# Replacements in a minibinder against a putative bacterial sulfurtransferase

Target, a putative sulfurtransferase: MTYKTIISANELAEHLHDTNWVILDARFTLDDETWGQSQYQAGHIPGAHYANLAADLSGTVIPGHTGRRPLPPSDVFANTLSQWGIGPNTQVIVYDASGGLMAASRTWWMLRWLGHDAVAVLDGGWTRWLNAGYPIASEVPTLTPALFVAQERTDYLANVELVDNVRQNPEWAVFDSRSEAGFHGGGVYHDPVRGHIVGARLADRANTLDSHGLFRSPQELRQYYTRLLGEIPIERTVFYCGSGVTAAQNLLAVAHAGLGDAKHYVGSWSEWIIDPARPVEL

Starting binder: MVEVRTFEYENDFIEAILIEEEDKVLAFVSIYGIETEEEAKEAIKEAEEIAKEMMKEFGFEEDKNAKKEVKILSEDDDGDLMVSLKIEYKKKKS

Folding the sequences together gives this model.
């Protein structure tokens, strides 16, 4: 069985001894970049390697040019994947604290960006795994490197020029994945400018989840996105957020719904606001 | 020898883990989905009570000199907060 979007804790527990499976712990916080590794050292899913959002899943920030979480070069990330033992026949499972609400969905998307479709996010994340009573470990597993060959899918990306060109085009949809408060410039902000991209519509990532913090069914998600999109095809749909991390939750949900792969504006709000001539709205 | 224990908690926004080492025991409690700093201060008290209950449940006596580390952290770009508690008890010799 190959998992391409979501895996439950019960399903994952049946595969803890599979030698062609690689599990990544991507727990991370913005204010303390050591928190995730400290939690990993305290306990993790047996066999999991730690994946660091800042060091492994993000490239170099170039002030005045990139957003807060640019992609690493594809060859750099491919080498990281190889070191984790990920090859062409590897099933990858990624988790964070709350089931893809941050770095796990970003990791999932980055693997697909490089052509690897056998990747799934643990539904409900570390919290659900722990609270269900499944096994945990604290030992760091032995690395057994593989060869990962990147097959980059450039059509998964939207750059700032594309977004600016299409944001008011009725044949396209640009969605802000942040909360309603963040979309209107409220709440805690990590950027100096508040608001959203003129022409963008809100697709709050929380709408992908049920009341227990699990992803909604494929059928529910398909109905949700079909209502938002109408006749707009998925290849003319773009998702962004603050730094290009949480938008991946919508991208995962769209794929889980069976609707294909939308475009990711990875630079997101943090990149958009660099040029004050770019239109913003509250 | 290191033993890892969990507290099965049905709230999807709370997690707790206890690590027993030779001469100490560590509790880690995390509470997610917090919207304000005022709520975070209350969550700190909740995390401390959870750690105390977990230590008691697994048979460890309170260490009045426990080392404690408490952090209020940003969970994501949307400004949600979390509380992270680490508390260390020294084990009594028997």
């Amino acid at each position: 069985m190959t998992y391409k979007t979501i895996i439950s804790a019960n399903e994952l527990a049946e595969h803890l001894h599979d030698t062609n499976w690689v599990i990544l712990d991507a727990r991370f916080t913005l204010d303390d970049e050591t928190w995730g590794q400290s939690q990993y050292q305290a306990g993790h899913i047996p066999g999991a390697h730690y994946a660091n959002l800042a060091a492994d899943l993000s490239g170099t920030v170039i002030p005045g040019h990139t957003g807060r979480r640019p992609l690493p070069p594809s060859d750099v990330f491919a080498n990281t994947l190889s070191q984790w033992g990920i090859g062409p026949n590897t099933q990858v499972i990624v988790y964070d604290a709350s089931g893809g609400l941050m770095a796990a969905s970003r990791t999932w998307w980055m693997l697909r960006w490089l052509g690897h479709d056998a990747v799934a996010v643990l539904d409900g994340g570390w919290t659900r795994w722990l609270n269900a009573g499944y096994p945990i470990a604290s030992e760091v597993p032995t690395l057994t490197p593989a060869l990962f060959v990147a097959q980059e899918r450039t059509d998964y990306l939207a750059n700032v020029e594309l977004v600016d060109n299409v944001r008011q085009n009725p044949e396209w949809a640009v969605f802000d994945s942040r909360s309603e408060a963040g979309f209107h410039g409220g709440g805690v902000y990590h950027d100096p400018v508040r608001g959203h991209i003129v022409g963008a519509r809100l697709a709050d990532r929380a709408n992908t989840l049920d009341s227990h913090g699990l992803f909604r069914s494929p059928q529910e998600l398909r109905q949700y996105y079909t209502r938002l999109l109408g006749e707009i095809p998925i290849e003319r749909t773009v998702f962004y957020c603050g730094s290009g991390v949480t938008a991946a939750q919508n991208l995962l949900a769209v794929a889980h719904a069976g609707l294909g792969d939308a475009k990711h504006y990875v630079g997101s709000w943090s990149e958009w606001i660099i040029d004050p001539a770019r239109p913003v709205e509250l | 020898m290191v033993e890892v224990r969990t507290f099965e908690y049905e709230n999807d926004f709370i997690e707790a883990i206890l690590i027993e080492e030779e001469d100490k025991v560590l509790a880690f409690v995390s509470i997610y989905g917090i919207e304000t700093e005022e709520e975070a201060k209350e969550a700190i008290k909740e995390a401390e009570e959870i750690a105390k209950e977990m230590m008691k449940e697994f048979g460890f006596e309170e260490d009045k000199n426990a080392k404690k580390e408490v952090k209020i952290l940003s969970e994501d770009d949307d400004g949600d907060l979390m509380v992270s508690l680490k508390i260390e008890y020294k084990k009594k010799k028997s």

All structures and binding outcomes here are computed predictions, and none has been checked by experiment.

## V4R, D12L and I72R

In the starting binder, Val4 rests against target Ile136, Asp12 forms a salt bridge with target Arg128, and Ile72 grazes target Asp31. Together, V4R, D12L and I72R are predicted to be tolerated without gain, so the start remains the parent sequence. Arg4 adds a hydrogen bond to the target's Ala42 backbone, while Leu12 makes no lasting contact. Either the salt bridge is dispensable or gains elsewhere offset its loss.

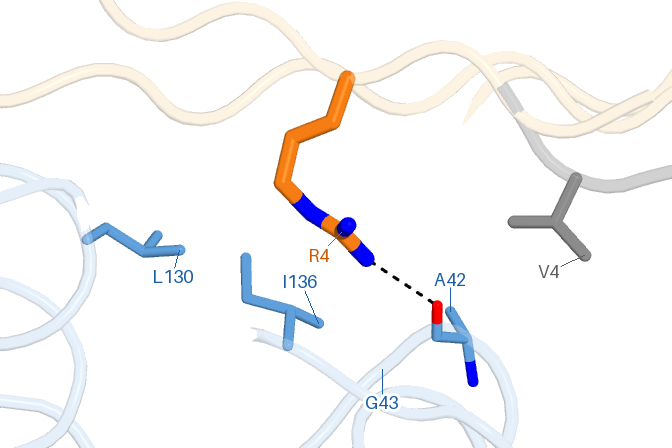
V4R near target Ala42 and Ile136, with the old binder overlaid on the new pose (old side chain gray, new orange, target blue). These views use one predicted model apiece and draw its polar contacts as dashes; the discussion ignores those that don't recur across predictions.

## Y9A, D12F, L73S and S84F

The backbone of Tyr9 bonds to target Asn131, and Asp12 pairs with target Arg128. Leu73 lies against target Thr29 and Trp35, and Ser84 hydrogen-bonds to that tryptophan. Predicted binding is far weaker with the four replacements, and the mutant cannot be placed reliably. Disturbing two partners of Trp35 at once is a possible cause.

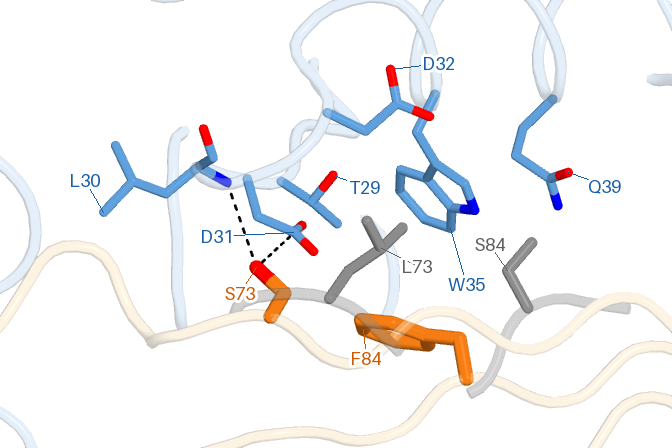
L73S and S84F near target Thr29 and Trp35.

## S74F and D78W

Aromatic rings replace Ser74, which hydrogen-bonds to target Leu30 and Asp31, and Asp78, which bonds to target Ser179 and pairs with target Arg205. The mutant ranks lower. Both rings touch the target, but the Leu30 backbone bond, both side-chain hydrogen bonds and the salt bridge disappear, suggesting that bulk is a poor substitute for these polar contacts.

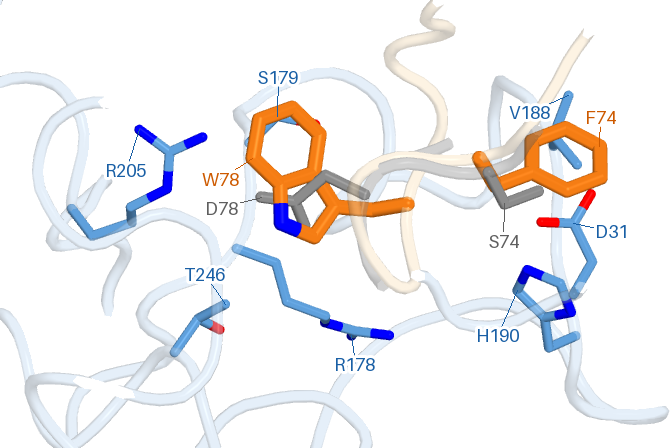
S74F and D78W with target Asp31, Ser179, His190 and Arg205.

## E8P, D12P and Y32V

Binder Glu8, Asp12 and Tyr32 contact target Gly133, Arg128 and Ala97, respectively. With two prolines and a valine in their place, the design comes out far behind in the prediction. Pro12 meets target His212 instead, while Pro8 and Val32 hardly reach the target. Proline may distort the loop by restricting its backbone, though the lost tyrosine could also matter.

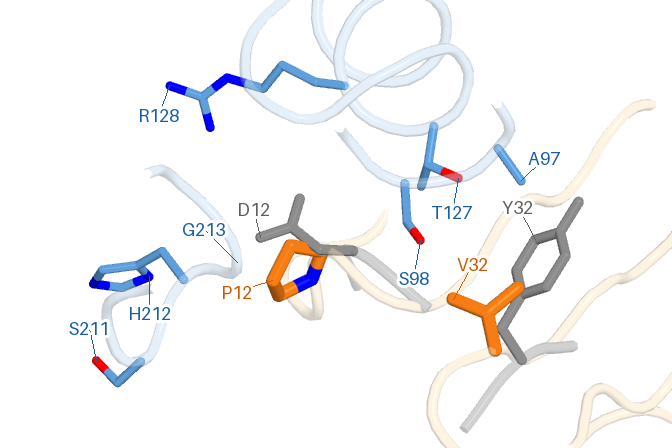
D12P and Y32V with target Ala97, Arg128 and His212.

## D12Q, Y32E, D76L and G79A

Binder Asp12 and Asp76 form salt bridges with target Arg128 and Arg205, Tyr32 leans on target Ala97, and Gly79 brushes target Val188. The mutant is expected to be a much weaker binder. No dependable complex emerges, so the loss of both bridging carboxylates is only a candidate explanation.

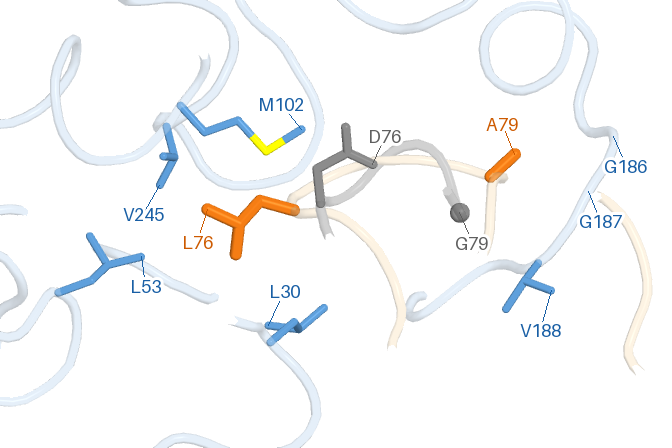
D76L and G79A near target Leu30, Met102 and Val188.

## F13W, L73F, D76S and G79A

Phe13 and Gly79 make only marginal contact, whereas Leu73 covers target Thr29 and Trp35, and Asp76 pairs with target Arg205. These replacements are predicted to be strongly damaging. Phe73 keeps the leucine's partners and Trp13 reaches target Gly213, but Ser76 cannot form the salt bridge. The missing charge may be responsible, although G79A accompanies both losses of Asp76 and could strain the loop.

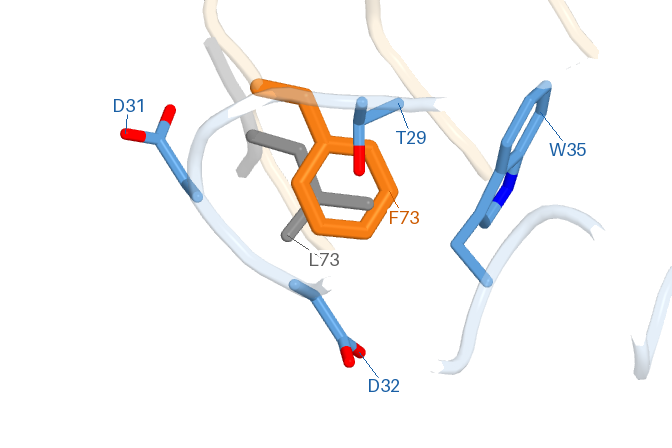
L73F beside target Thr29, Asp32 and Trp35.

## E15K, Y32R, L73T and E75P

Glu15 hydrogen-bonds to target Thr127, Tyr32 touches target Ala97, Leu73 sits against target Trp35, and Glu75 skims target Ser98 and Met102. The mutant ranks far lower and has no trustworthy bound arrangement. Added positive charge, reduced packing at position 73 and a proline in the loop are all plausible causes that cannot be separated here.

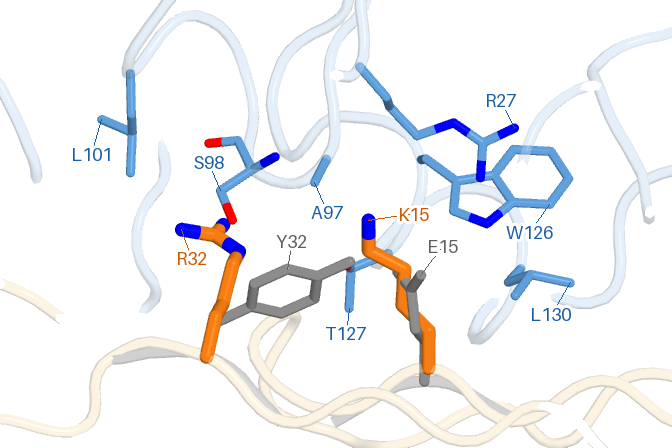
E15K and Y32R overlaid on the parent's pose, near target Ala97, Trp126 and Thr127.

## E8R, S30N and S74E

Glu8 lies against target Gly133, Ser30 scarcely reaches target Trp35 and Gln39, and Ser74 bonds to target Leu30 and Asp31. This mutant comes out ahead in the prediction and becomes the parent sequence. Arg8 hydrogen-bonds to the backbone of target Asn131 and Ala132, Asn30 to target Gln39, and Glu74 to target His190. These added bonds probably outweigh the repulsion between Glu74 and target Asp31.

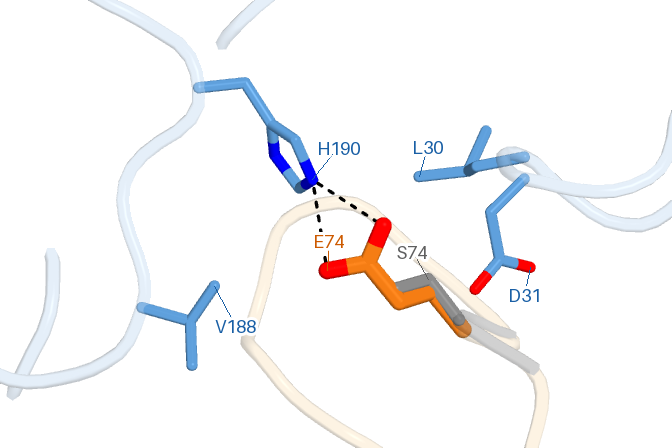
S74E with target Leu30, Asp31 and His190.

## R8P, I17N, E74Q and E75M

Arg8 and Glu74 hold their new hydrogen bonds, Ile17 nestles against target Ala42 and Leu130, and Glu75 is peripheral. Predicted binding is weaker after the replacements. Gln74 retains the bond to target His190, but Pro8 loses the arginine's bonds, Asn17 disengages, and binder Asp78 loses its salt bridge. Those losses seem likelier causes than the glutamine.

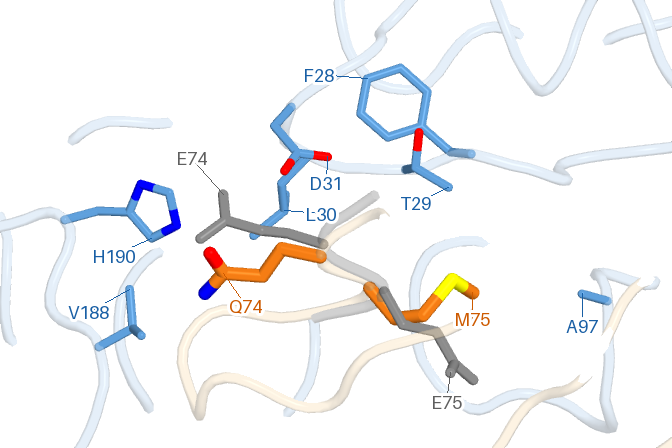
E74Q and E75M near target Leu30, Asp31, Ala97 and His190.

## R8K, N11S, I17V and D78E

These conservative replacements affect Arg8 and Asn11, both bonded to target Asn131, Ile17 on target Ala42 and Leu130, and Asp78 at target Ser179 and Arg205. The ranking is essentially unchanged, and the parent sequence stays. Ser11 keeps the backbone bond, and Glu78 keeps the salt bridge while adding a bond to Ser179, perhaps balancing the reduced contact of Lys8 and Val17.

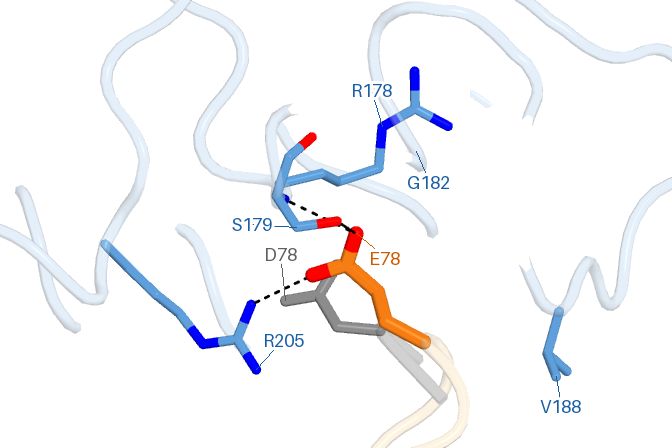
D78E with target Arg178, Ser179 and Arg205.

## T6G and D77E

Thr6 touches target Leu130, while Asp77 pairs with target Arg68 and hydrogen-bonds to target Ser243. T6G with D77E is predicted to be advantageous, and both enter the parent sequence. Glu77 preserves the two polar interactions and also settles against target Leu30 and His190. Since Gly6 gives up contact, the longer acid is the likelier source of the gain, although neither is tested alone.

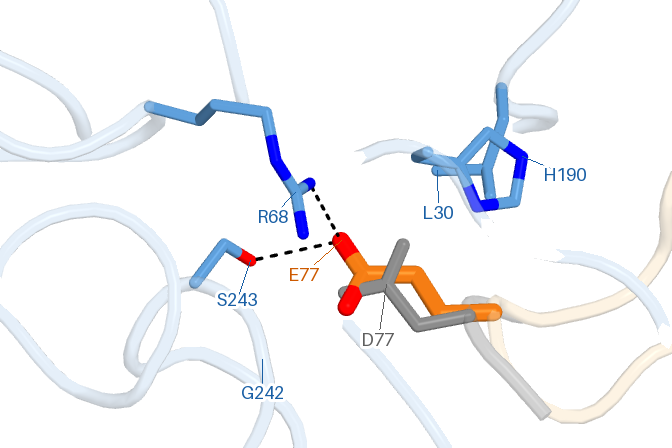
D77E among target Leu30, Arg68, His190 and Ser243.

## R8M, E15K and E74D

In the new parent, Arg8 rests on target Gly133, Glu15 bonds to target Trp126, and Glu74 bonds to target His190. Predicted binding is far weaker for the mutant, whose placement is uncertain. Asp74 may be too short for His190 while still repelling target Asp31. The charge reversal E15K is also suspect, appearing in a second large drop.

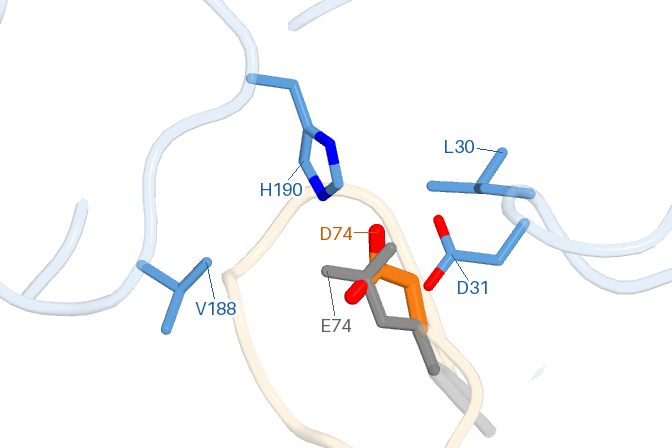
E74D near target Asp31 and His190.

## R8N, N11K, L73Q and D76E

Binder Arg8 and Asn11 contact target Gly133 and Asn131, Leu73 lies across target Thr29, Asp31 and Trp35, and Asp76 pairs with target Arg205. The mutant comes out behind in the prediction. Lys11 keeps the backbone bond and Glu76 the salt bridge. The cost may lie in Asn8 withdrawing, or in polar Gln73 suiting Trp35 less well despite a new bond to Thr29.

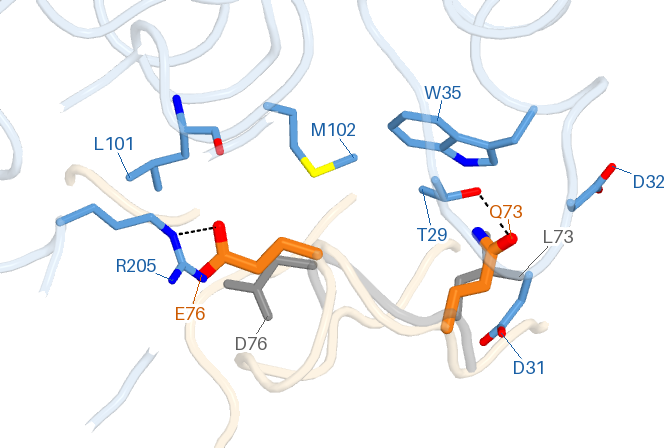
L73Q and D76E with target Thr29, Trp35, Met102 and Arg205.

## D12Y, I14L and E15V

Asp12 pairs with target Arg128, the backbone of Ile14 bonds to target Asn131, and Glu15 bonds to target Trp126. Replacing all three is predicted to be severely damaging. None of the new residues holds a stable contact, and binder Tyr9 and Asn11 also lose their backbone bonds to Asn131. The whole segment appears to pull away from the target helix.

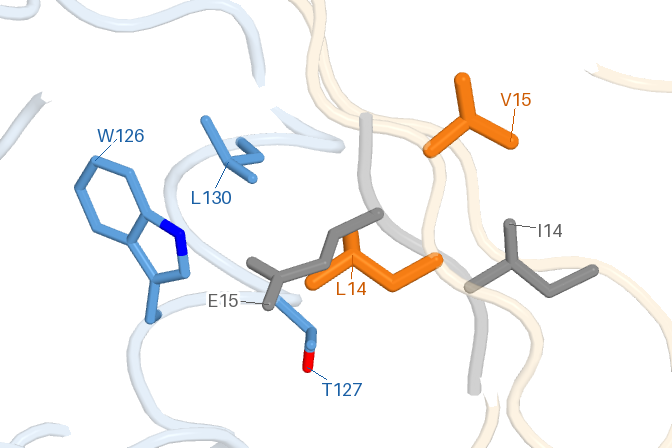
E15V and I14L near target Trp126, Thr127 and Leu130.

## G6A, N30H, K71E and E74R

Gly6 is barely in contact, Asn30 bonds to target Gln39, Lys71 pairs with target Asp32, and Glu74 bonds to target His190. This mutant is expected to be a weaker binder. His30 keeps its bond, and Arg74 trades His190 for a salt bridge with target Asp31. Glu71, however, now faces a like charge, which may outweigh that new pairing.

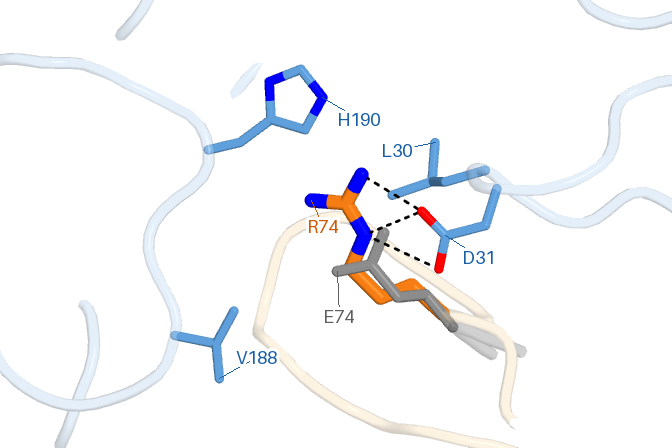
E74R with target Leu30, Asp31 and His190.

## Y9Q, E15A, I19V and E74Q

Tyr9 bonds through its backbone to target Asn131, Glu15 bonds to target Trp126, Ile19 touches target Ala42, and Glu74 sits close to target Asp31. The mutant ranks higher and becomes the parent sequence. Gln9 and Val19 preserve their contacts, while Ala15 gives up its bond. Gln74 bonds to target His190 and Leu30 without repelling Asp31. That relief plausibly helps, though E74Q also appeared in a lower-ranking combination.

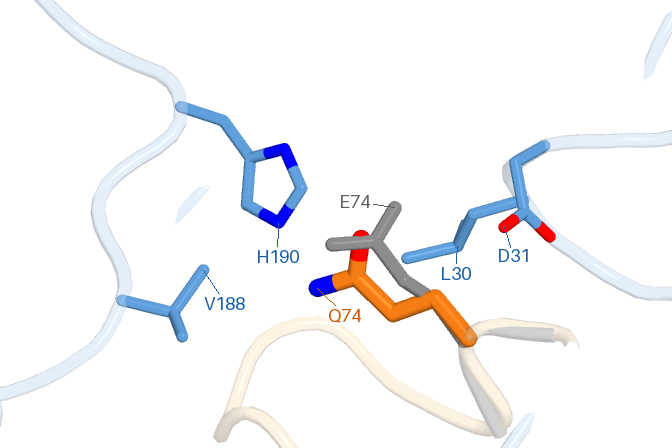
E74Q beside target Leu30, Asp31 and His190.

## D12L, D78V and M82E

Asp12 now only skirts the target, Asp78 engages target Ser179 and Arg205, and Met82 lies against target Trp35. With these replacements, predicted binding is much weaker. Leu12 gains contacts, including target His212 and Leu214, but Val78 loses the hydrogen bond and salt bridge, and Glu82 puts a charge against the tryptophan. These last two are the likelier causes, since D12L was tolerated in the first mutant.

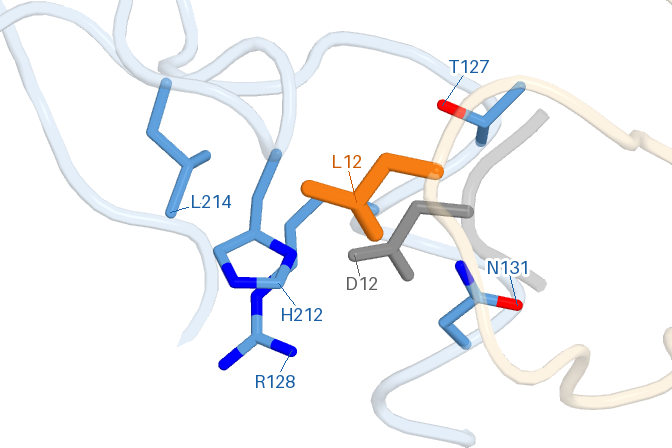
D12L among target Arg128, Asn131, His212 and Leu214.

## The accumulated replacements

The best design carries T6G, E8R, Y9Q, E15A, I19V, S30N, S74Q (by way of glutamate) and D77E. It ranks far above the start, with a confidently predicted interface.

Final sequence: MVEVRGFRQENDFIAAILVEEEDKVLAFVNIYGIETEEEAKEAIKEAEEIAKEMMKEFGFEEDKNAKKEVKILQEDEDGDLMVSLKIEYKKKKS

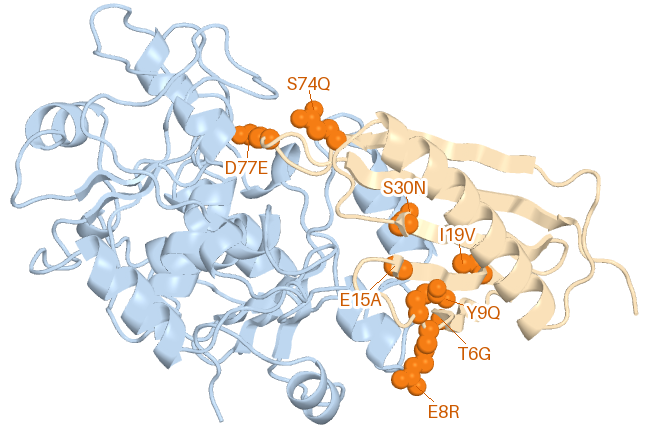
The final complex, with the target pale blue, the binder pale orange and side chains that differ from the start as orange spheres.

## What the predictions favor

The predictions favor an acidic binder loop, with Asp76 and Asp78 facing target Arg205 and Glu77 reaching target Arg68 and Ser243. Glutamate also appears acceptable at 78. On the preceding strand, they favor positive Lys71 opposite target Asp32, and neutral, polar Gln74, whose side chain reaches target His190 while its backbone bonds to target Leu30 and Asp31.

Nonpolar Leu73 and Met82 suit target Trp35, with Ser84 supplying a hydrogen bond and Asn30 engaging nearby target Gln39. Binder Val4, Ile17, Val19 and Phe28 cover the hydrophobic patch around target Ala42, Leu130 and Ile136. Target Asn131 is held by Arg8 and the binder backbone at 9, 11 and 14, where loop shape probably matters more than side-chain identity.

Because every mutant combines replacements, these preferences are inferences. The predictions argue against removing the acidic loop's charges, placing new polar side chains at 73 or 82, reversing the charge at 71, using lysine at 15, or putting prolines at 8 and 12.